Substitutions in a minibinder against an Imm33 domain-containing protein

The target was an immunity protein Imm33 domain-containing protein from Bacillales.

Target sequence: MIKKVKQKFICRKYGADFLSTDNKARIGVAENVNQGLLPINGLRIPPDEGTSGWFIWAGEEWCEDENFFLSHHVQHLDEWSWSENINKYLGLAPGWRFLISGDYVDVWFDEKLINTTSRK

Starting minibinder: NNGAGVMTREEVERFFERRHEELLAEHERVEKELAAATDEEEREKLEDKLMNLRDRIDMLRVKHLEFQAGELSTAQVAAMQ

A model of the two together, with the target as the first chain:
Amino acid sequence: MIKKVKQKFICRKYGADFLSTDNKARIGVAENVNQGLLPINGLRIPPDEGTSGWFIWAGEEWCEDENFFLSHHVQHLDEWSWSENINKYLGLAPGWRFLISGDYVDVWFDEKLINTTSRK
Amino acid sequence: NNGAGVMTREEVERFFERRHEELLAEHERVEKELAAATDEEEREKLEDKLMNLRDRIDMLRVKHLEFQAGELSTAQVAAMQ
Repeated sequence: MIKKVKQKFICRKYGADFLSTDNKARIGVAENVNQGLLPINGLRIPPDEGTSGWFIWAGEEWCEDENFFLSHHVQHLDEWSWSENINKYLGLAPGWRFLISGDYVDVWFDEKLINTTSRK
Repeated sequence: NNGAGVMTREEVERFFERRHEELLAEHERVEKELAAATDEEEREKLEDKLMNLRDRIDMLRVKHLEFQAGELSTAQVAAMQ
């Protein structure tokens, strides 16, 4: 099954615009996702040069520590089993978030994410 | 009280502002190092560092906005450090 087909279906389901996530782009991934912690969280801010805009972490708390998020190329997500659970959401446009815990799924738009970039 | 895990709203705002300024300053320092670097392995490490700093700056801003919207409590921010 083609990855983009699943992603576009998810976008239709939630009423989101589709924005592809380039395999060569960078994605922020917290180390605790690989530890098997739940829930798995994702959010997308507007992409910038070389970034997908995506951040993925686990648990209910964020840590500001310099080692919490590590930047990876999107194509390397396939090395981790948890990526199977989230790949279909990675076509959601900036502003969208998801939370996954077992069979529980929540997907919503958060307009605050559109205003996060300070690059200008 | 004795400060362990307790922050006022004003202390939380100062935390976000200070950390944002610190991360921006570090990002600028690394940009200058990259501009001066000629070794390809060193340049790759500096570029990775910039992307990690970018990620930290972006997520700090997201969390600051969540706090201001009432979606993140002072206790939750105190626990993040």

Nothing here rests on measurement, as every structure and outcome was predicted.

The first trial, Arg19Gln/Asn52Gln/Arg54Ser, was predicted to weaken binding greatly. Binder Arg19 had formed a salt bridge with the target's Glu64, and Asn52 a hydrogen bond to the backbone of target Ser71. Glutamine lacks arginine's charge and overreaches asparagine, so either could have suffered, but the variant could not be placed reliably.

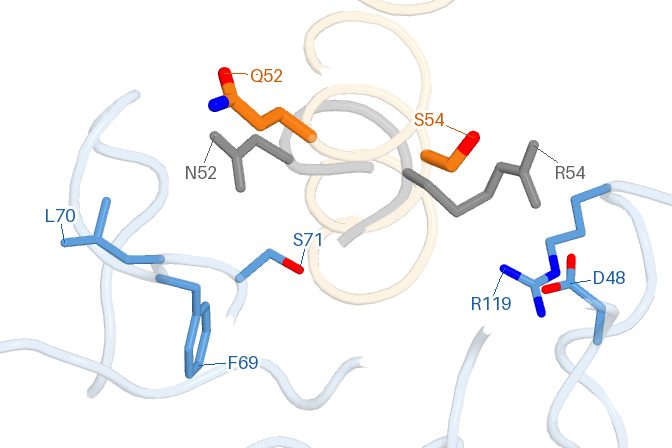
Arg54Ser and Asn52Gln near target Asp48 and Ser71, with old side chains gray, new ones orange and target residues blue. Each close-up shows one of several predicted models, with close polar atoms joined by dashes; only those that persist from model to model count as bonds in the text.

His27Arg/Arg54Lys outperformed the starting design in silico and became the parent sequence. On the binder's second helix, Arg54 had only grazed target Asp48, whereas lysine formed a salt bridge with it and also lay against target Thr51. This probably explained the gain, since position 27 made no lasting contact either way.

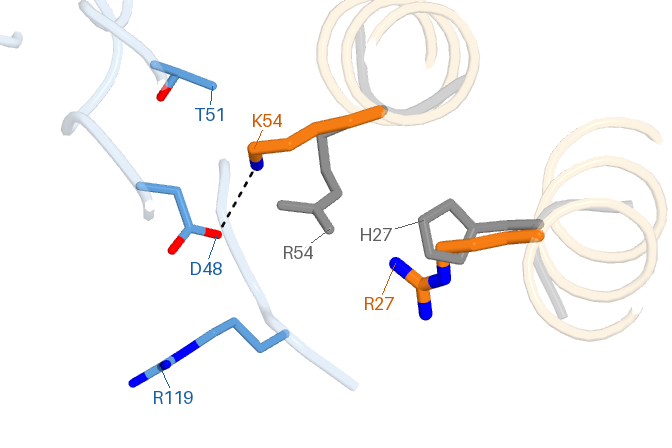
Arg54Lys and His27Arg with target Asp48, Thr51 and Arg119.

Phe15His/Leu65Arg was computed to be highly unfavorable. The histidine gained a hydrogen bond to target Glu64, but binder Arg56 lost its salt bridge to that residue, and Leu60 left target Trp62. Arg65 still met target Thr116, though its charge may have been unwelcome near target Lys112.

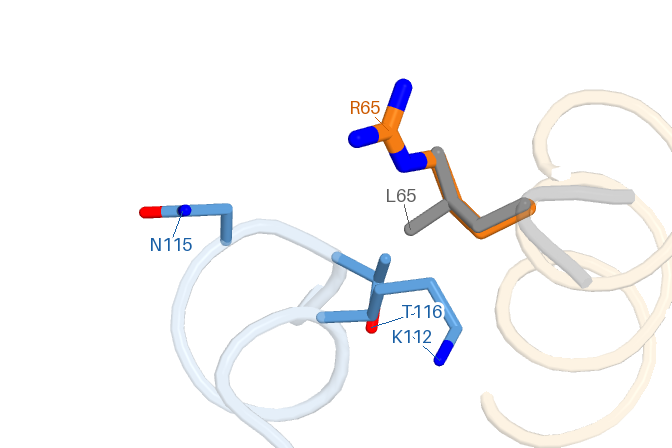
Leu65Arg with target Lys112, Asn115 and Thr116.

With His20Glu/Leu23Arg, predicted binding was essentially unchanged, and the parent sequence stayed. Arg23, on the first helix, added a salt bridge to target Glu64, while position 20 had no steady partner. Binder Met59 and Arg61 lost contact with target Trp57 and Thr116, respectively, perhaps offsetting the new pairing.

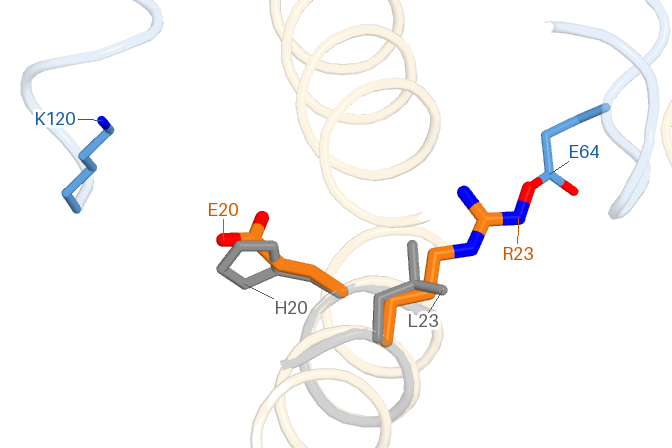
Leu23Arg and His20Glu with target Glu64 and Lys120.

Ala69Met/Glu71Trp underperformed badly in silico. Binder Ala69 had rested against target Lys112, and Glu71, in the following loop, had paired with that lysine's charge. Added bulk and the missing acid were both plausible causes, though no dependable pose emerged.

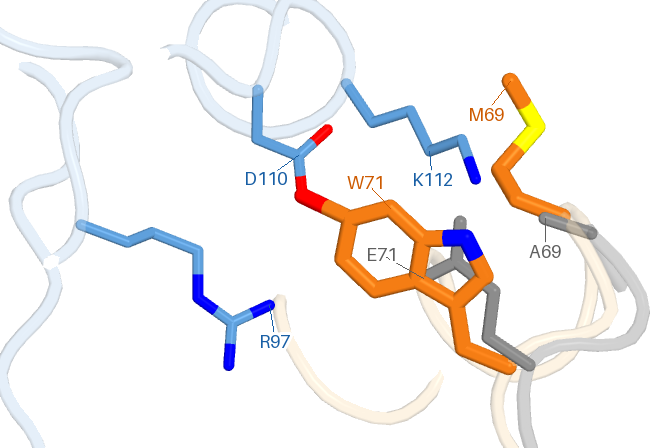
Glu71Trp and Ala69Met with target Arg97, Asp110 and Lys112.

Asp58Ala/Met80Ile was predicted to diminish binding. Binder Asp58 had touched target Ile45 and Phe55, but the shorter alanine reached only Phe55. Isoleucine preserved the third helix's contact with target Trp62, while binder Asn52 switched its hydrogen bond from the target backbone at Ser71 to Glu66.

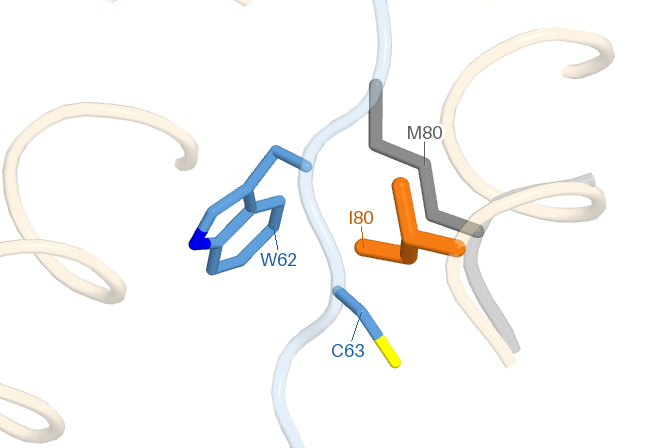
Met80Ile with target Trp62 and Cys63.

The next trial, Arg56Lys/Val62Asn, was computed to be strongly unfavorable. Binder Arg56 had formed salt bridges with target Glu64 and Glu66, and Val62 had nestled against target Leu113, a poor partner for a polar amide. The new binding geometry was too uncertain to interpret.

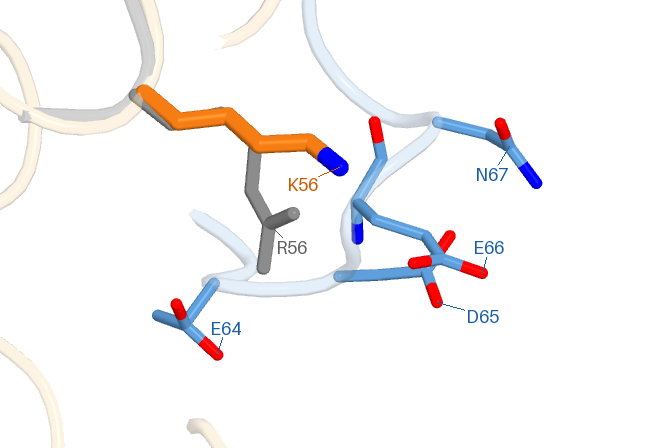
Arg56Lys, with the variant overlaid on the earlier design's pose, near target Glu64, Glu66 and Asn67.

Arg14Ala/Glu21Asp/Arg56Lys was predicted to strengthen binding and became the parent sequence. Lys56 gave up the salt bridges but stayed against target Glu66 and hydrogen-bonded to target Asn67. Positions 14 and 21 had no stable target contacts, and some packing on target Trp57 and Trp62 disappeared, so the gain had no clear explanation. Lysine's acceptability here did suggest that Val62Asn had caused the previous loss.

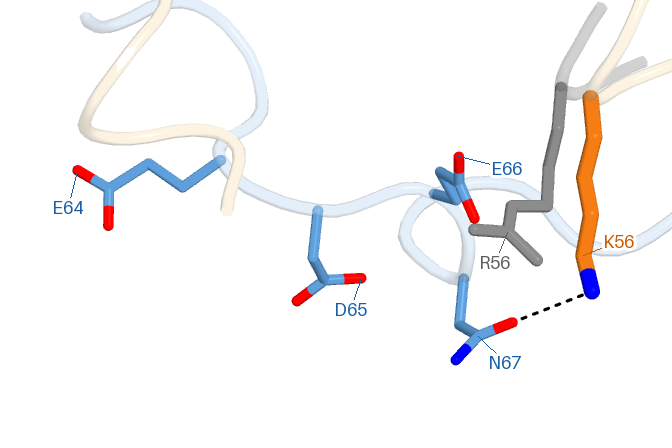
Arg56Lys with target Glu64, Glu66 and Asn67.

Glu47Asp/Ala79Arg was computed to be favorable and was carried forward. Binder Glu47 had lacked a steady partner, but aspartate formed a salt bridge with target Arg26. Arg79 made another with target Glu64, which alanine had scarcely reached. Binder Lys54 also gained a hydrogen bond to the backbone of target Glu49.

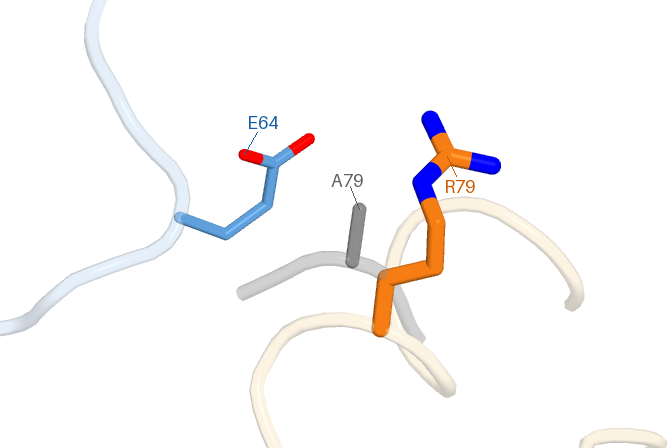
Ala79Arg with target Glu64.

For Asn52Thr/Asp58Tyr, the prediction was much weaker binding. Threonine lost the hydrogen bond to target Ser71. Tyrosine spread across target Ile45, Pro46, Leu113 and Thr116, but the binder shifted, separating Lys54 from target Glu49 and Lys56 from target Glu66. The ring may have been too large for the original fit.

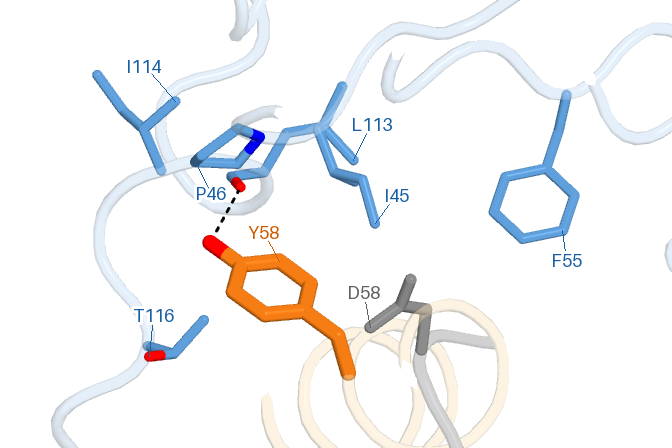
Asp58Tyr with target Ile45, Pro46, Phe55, Leu113 and Thr116.

Lys54Asn/Lys56Asn/Leu65Thr fell far below the parent sequence in silico. The binder adopted a different pose, with Asn56 beside target Asp17 and Phe18, and positions 54 and 65 disengaged. Removing positive charges facing acidic loops, along with leucine's nonpolar contact, probably undermined the original arrangement.

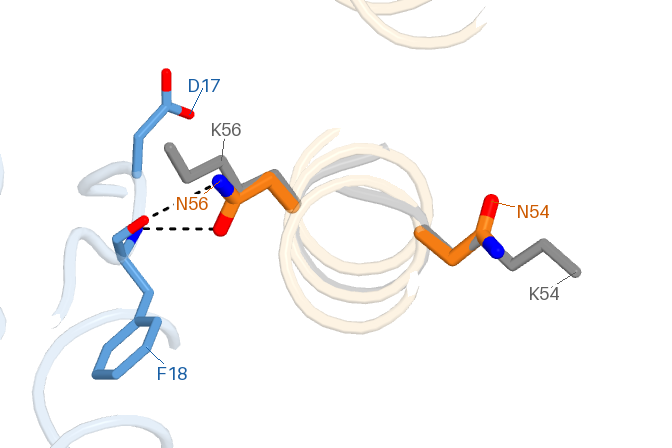
Lys56Asn and Lys54Asn, with the old binder overlaid on the new pose, near target Asp17 and Phe18.

Leu23Phe/Asp55Glu/Glu71Lys was predicted to diminish binding sharply. Phe23 settled against target Glu66, and Glu55 added hydrogen bonds to target Gly28 and Ser71. However, the charge reversal at binder position 71 removed the salt bridge to target Lys112, and Ala69 lost that partner too. Repulsion between the lysines may have outweighed the additions.

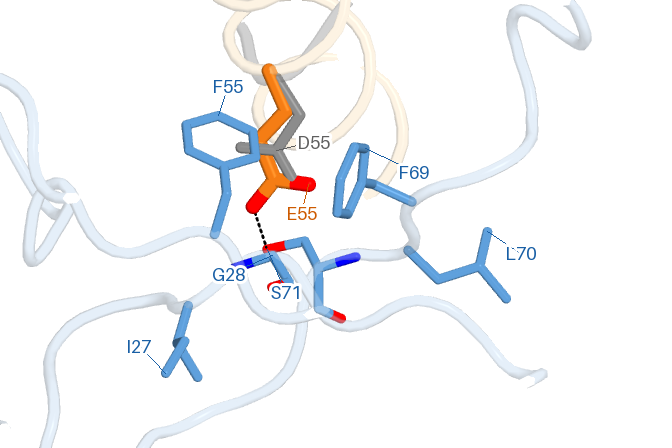
Asp55Glu with target Gly28, Phe55 and Ser71.

Asp48Asn/Leu65Lys/Met80Phe underperformed in silico. Binder position 48 traded its salt bridge with target Arg26 for a hydrogen bond, typically a weaker attraction. Lys65 bonded to the target backbone at Lys112 and Asn115 but lost leucine's packing on Asn115 and Thr116. Position 80 moved from target Glu64 to Trp62.

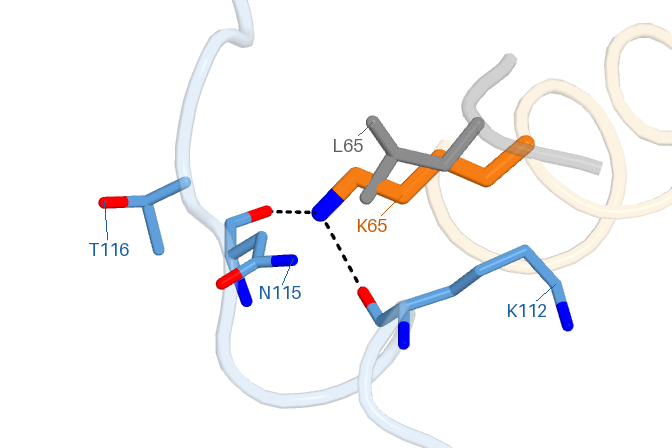
Leu65Lys with target Lys112, Asn115 and Thr116.

Asp47Glu/Arg61His was computed to be unfavorable. Histidine kept arginine's contact with target Thr116, added a hydrogen bond to its backbone and reached target Arg119. Restoring glutamate at binder position 47 removed the salt bridge to target Arg26, supporting the inference that the shorter acid fitted better.

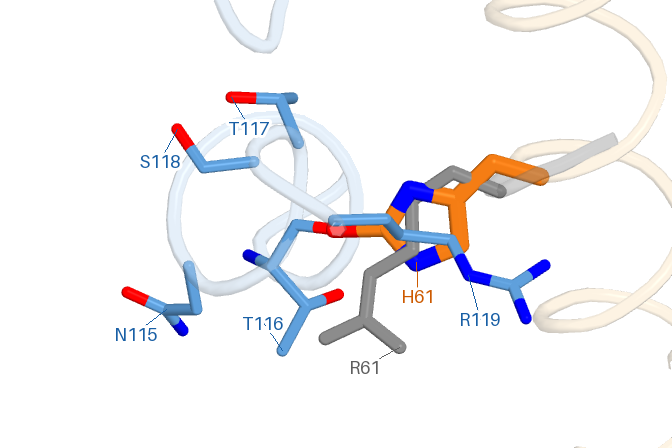
Arg61His with target Thr116, Ser118 and Arg119.

A large drop in predicted binding followed Leu60Phe/Lys63Ile. Binder Lys63 had lain along target Trp62 and hydrogen-bonded to the backbone of target Cys63. Isoleucine, shorter and without an amine, did neither, while Phe60 only brushed target Glu66.

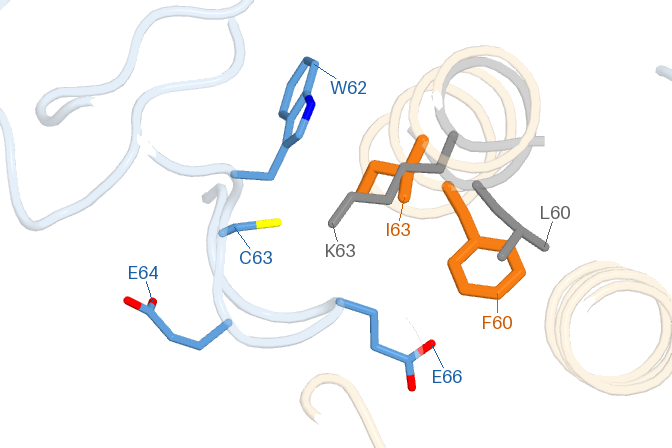
Lys63Ile and Leu60Phe with target Trp62, Cys63 and Glu66.

Glu17Asp/Asp55Ala/Met59Trp was predicted to boost binding and became the parent sequence. Binder Met59 had touched target Phe55, Trp62 and Phe69. Tryptophan kept both phenylalanines and reached target Leu43 and Trp57, while binder Leu72 and Met80 took up contact with Trp62. Ala55 still met target Phe55, now without a charge, and position 17 let go of target Lys120. Better nonpolar filling was the likely benefit, though no substitution was tested alone.

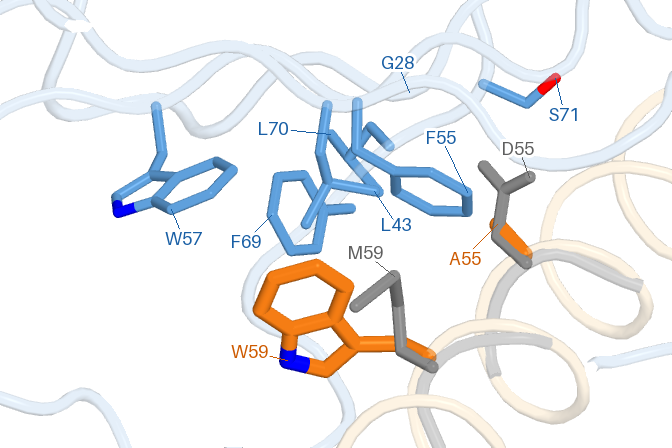
Met59Trp and Asp55Ala with target Leu43, Phe55, Trp57 and Phe69.

Asp48Trp/Leu65Asp/Leu72Trp was predicted to weaken binding severely, and the pose changed. Trp48 abandoned the salt bridge with target Arg26 for the surface around target Phe55 and Phe69, perhaps drawing the binder out of place. Asp65 paired with target Lys112, but Trp72 lost leucine's contact with target Trp62.

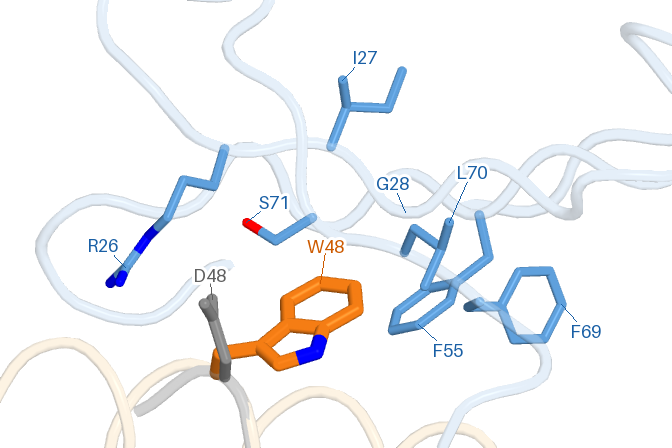
Asp48Trp, with the old binder overlaid on the new pose, near target Arg26, Phe55 and Phe69.

His20Asp/Leu65Val was computed to be roughly neutral and was not kept. Valine retained target Lys112 and Thr116 while losing Asn115, and Asp20 hardly reached target Lys120. A smaller nonpolar residue thus seemed adequate at binder position 65.

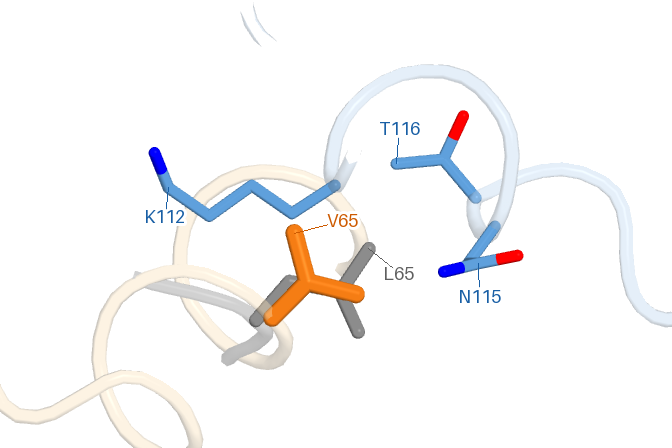
Leu65Val with target Lys112, Asn115 and Thr116.

Met51Gly/Leu72Ile performed about as well as the parent sequence in silico and did not replace it. Glycine gave up most of methionine's contact with target Arg26, suggesting that this packing was dispensable. Isoleucine stayed against target Trp62.

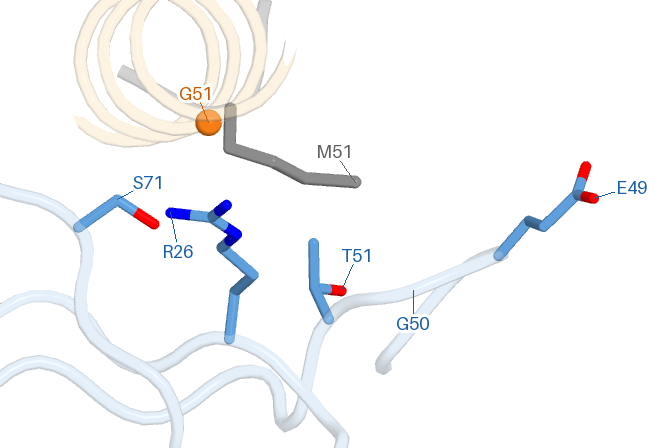
Met51Gly with target Arg26 and Ser71.

The best design overall came from the Glu17Asp/Asp55Ala/Met59Trp trial and also carried Arg14Ala, Glu21Asp, His27Arg, Glu47Asp, Arg54Lys, Arg56Lys and Ala79Arg. It far outperformed the starting design in silico, with a confidently modelled interface.

Final minibinder: NNGAGVMTREEVEAFFDRRHDELLAERERVEKELAAATDEEEREKLDDKLMNLKAKIDWLRVKHLEFQAGELSTAQVARMQ

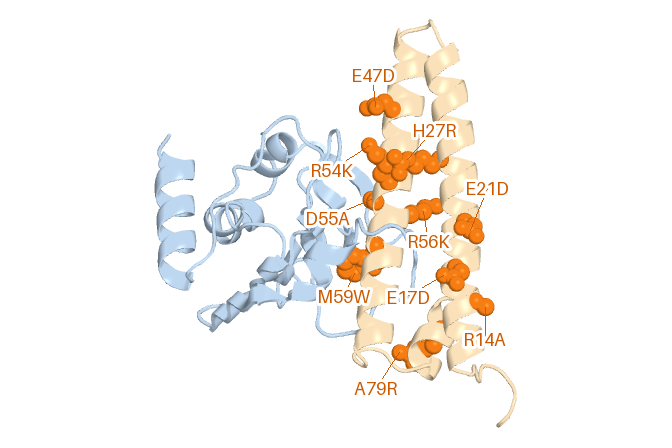
The final complex, with the target pale blue, the binder pale orange and side chains that differ from the start as orange spheres.

Taken together, the predictions favored a nonpolar center on the binder's second helix: tryptophan at 59 against target Leu43, Phe55, Trp57 and Phe69, alanine at 55, valine at 62 against target Leu113, and leucine or valine at 65. Around it they favored complementary charges, with binder Asp47 and Asp48 facing target Arg26, Glu66 facing target Arg97, Glu71 facing target Lys112, and lysines 54 and 56 and Arg79 facing the target's acidic loops. Binder Asn52, bonded to target Ser71, and Lys63, against target Trp62, also appeared worth keeping.

The predictions disfavored variants with polar or charged residues at binder positions 62 or 65, large rings at 48 or 58, or no acid at 71. Because substitutions always came in groups, these preferences remained inferences, but new contacts repeatedly brought no predicted benefit when established ones were lost.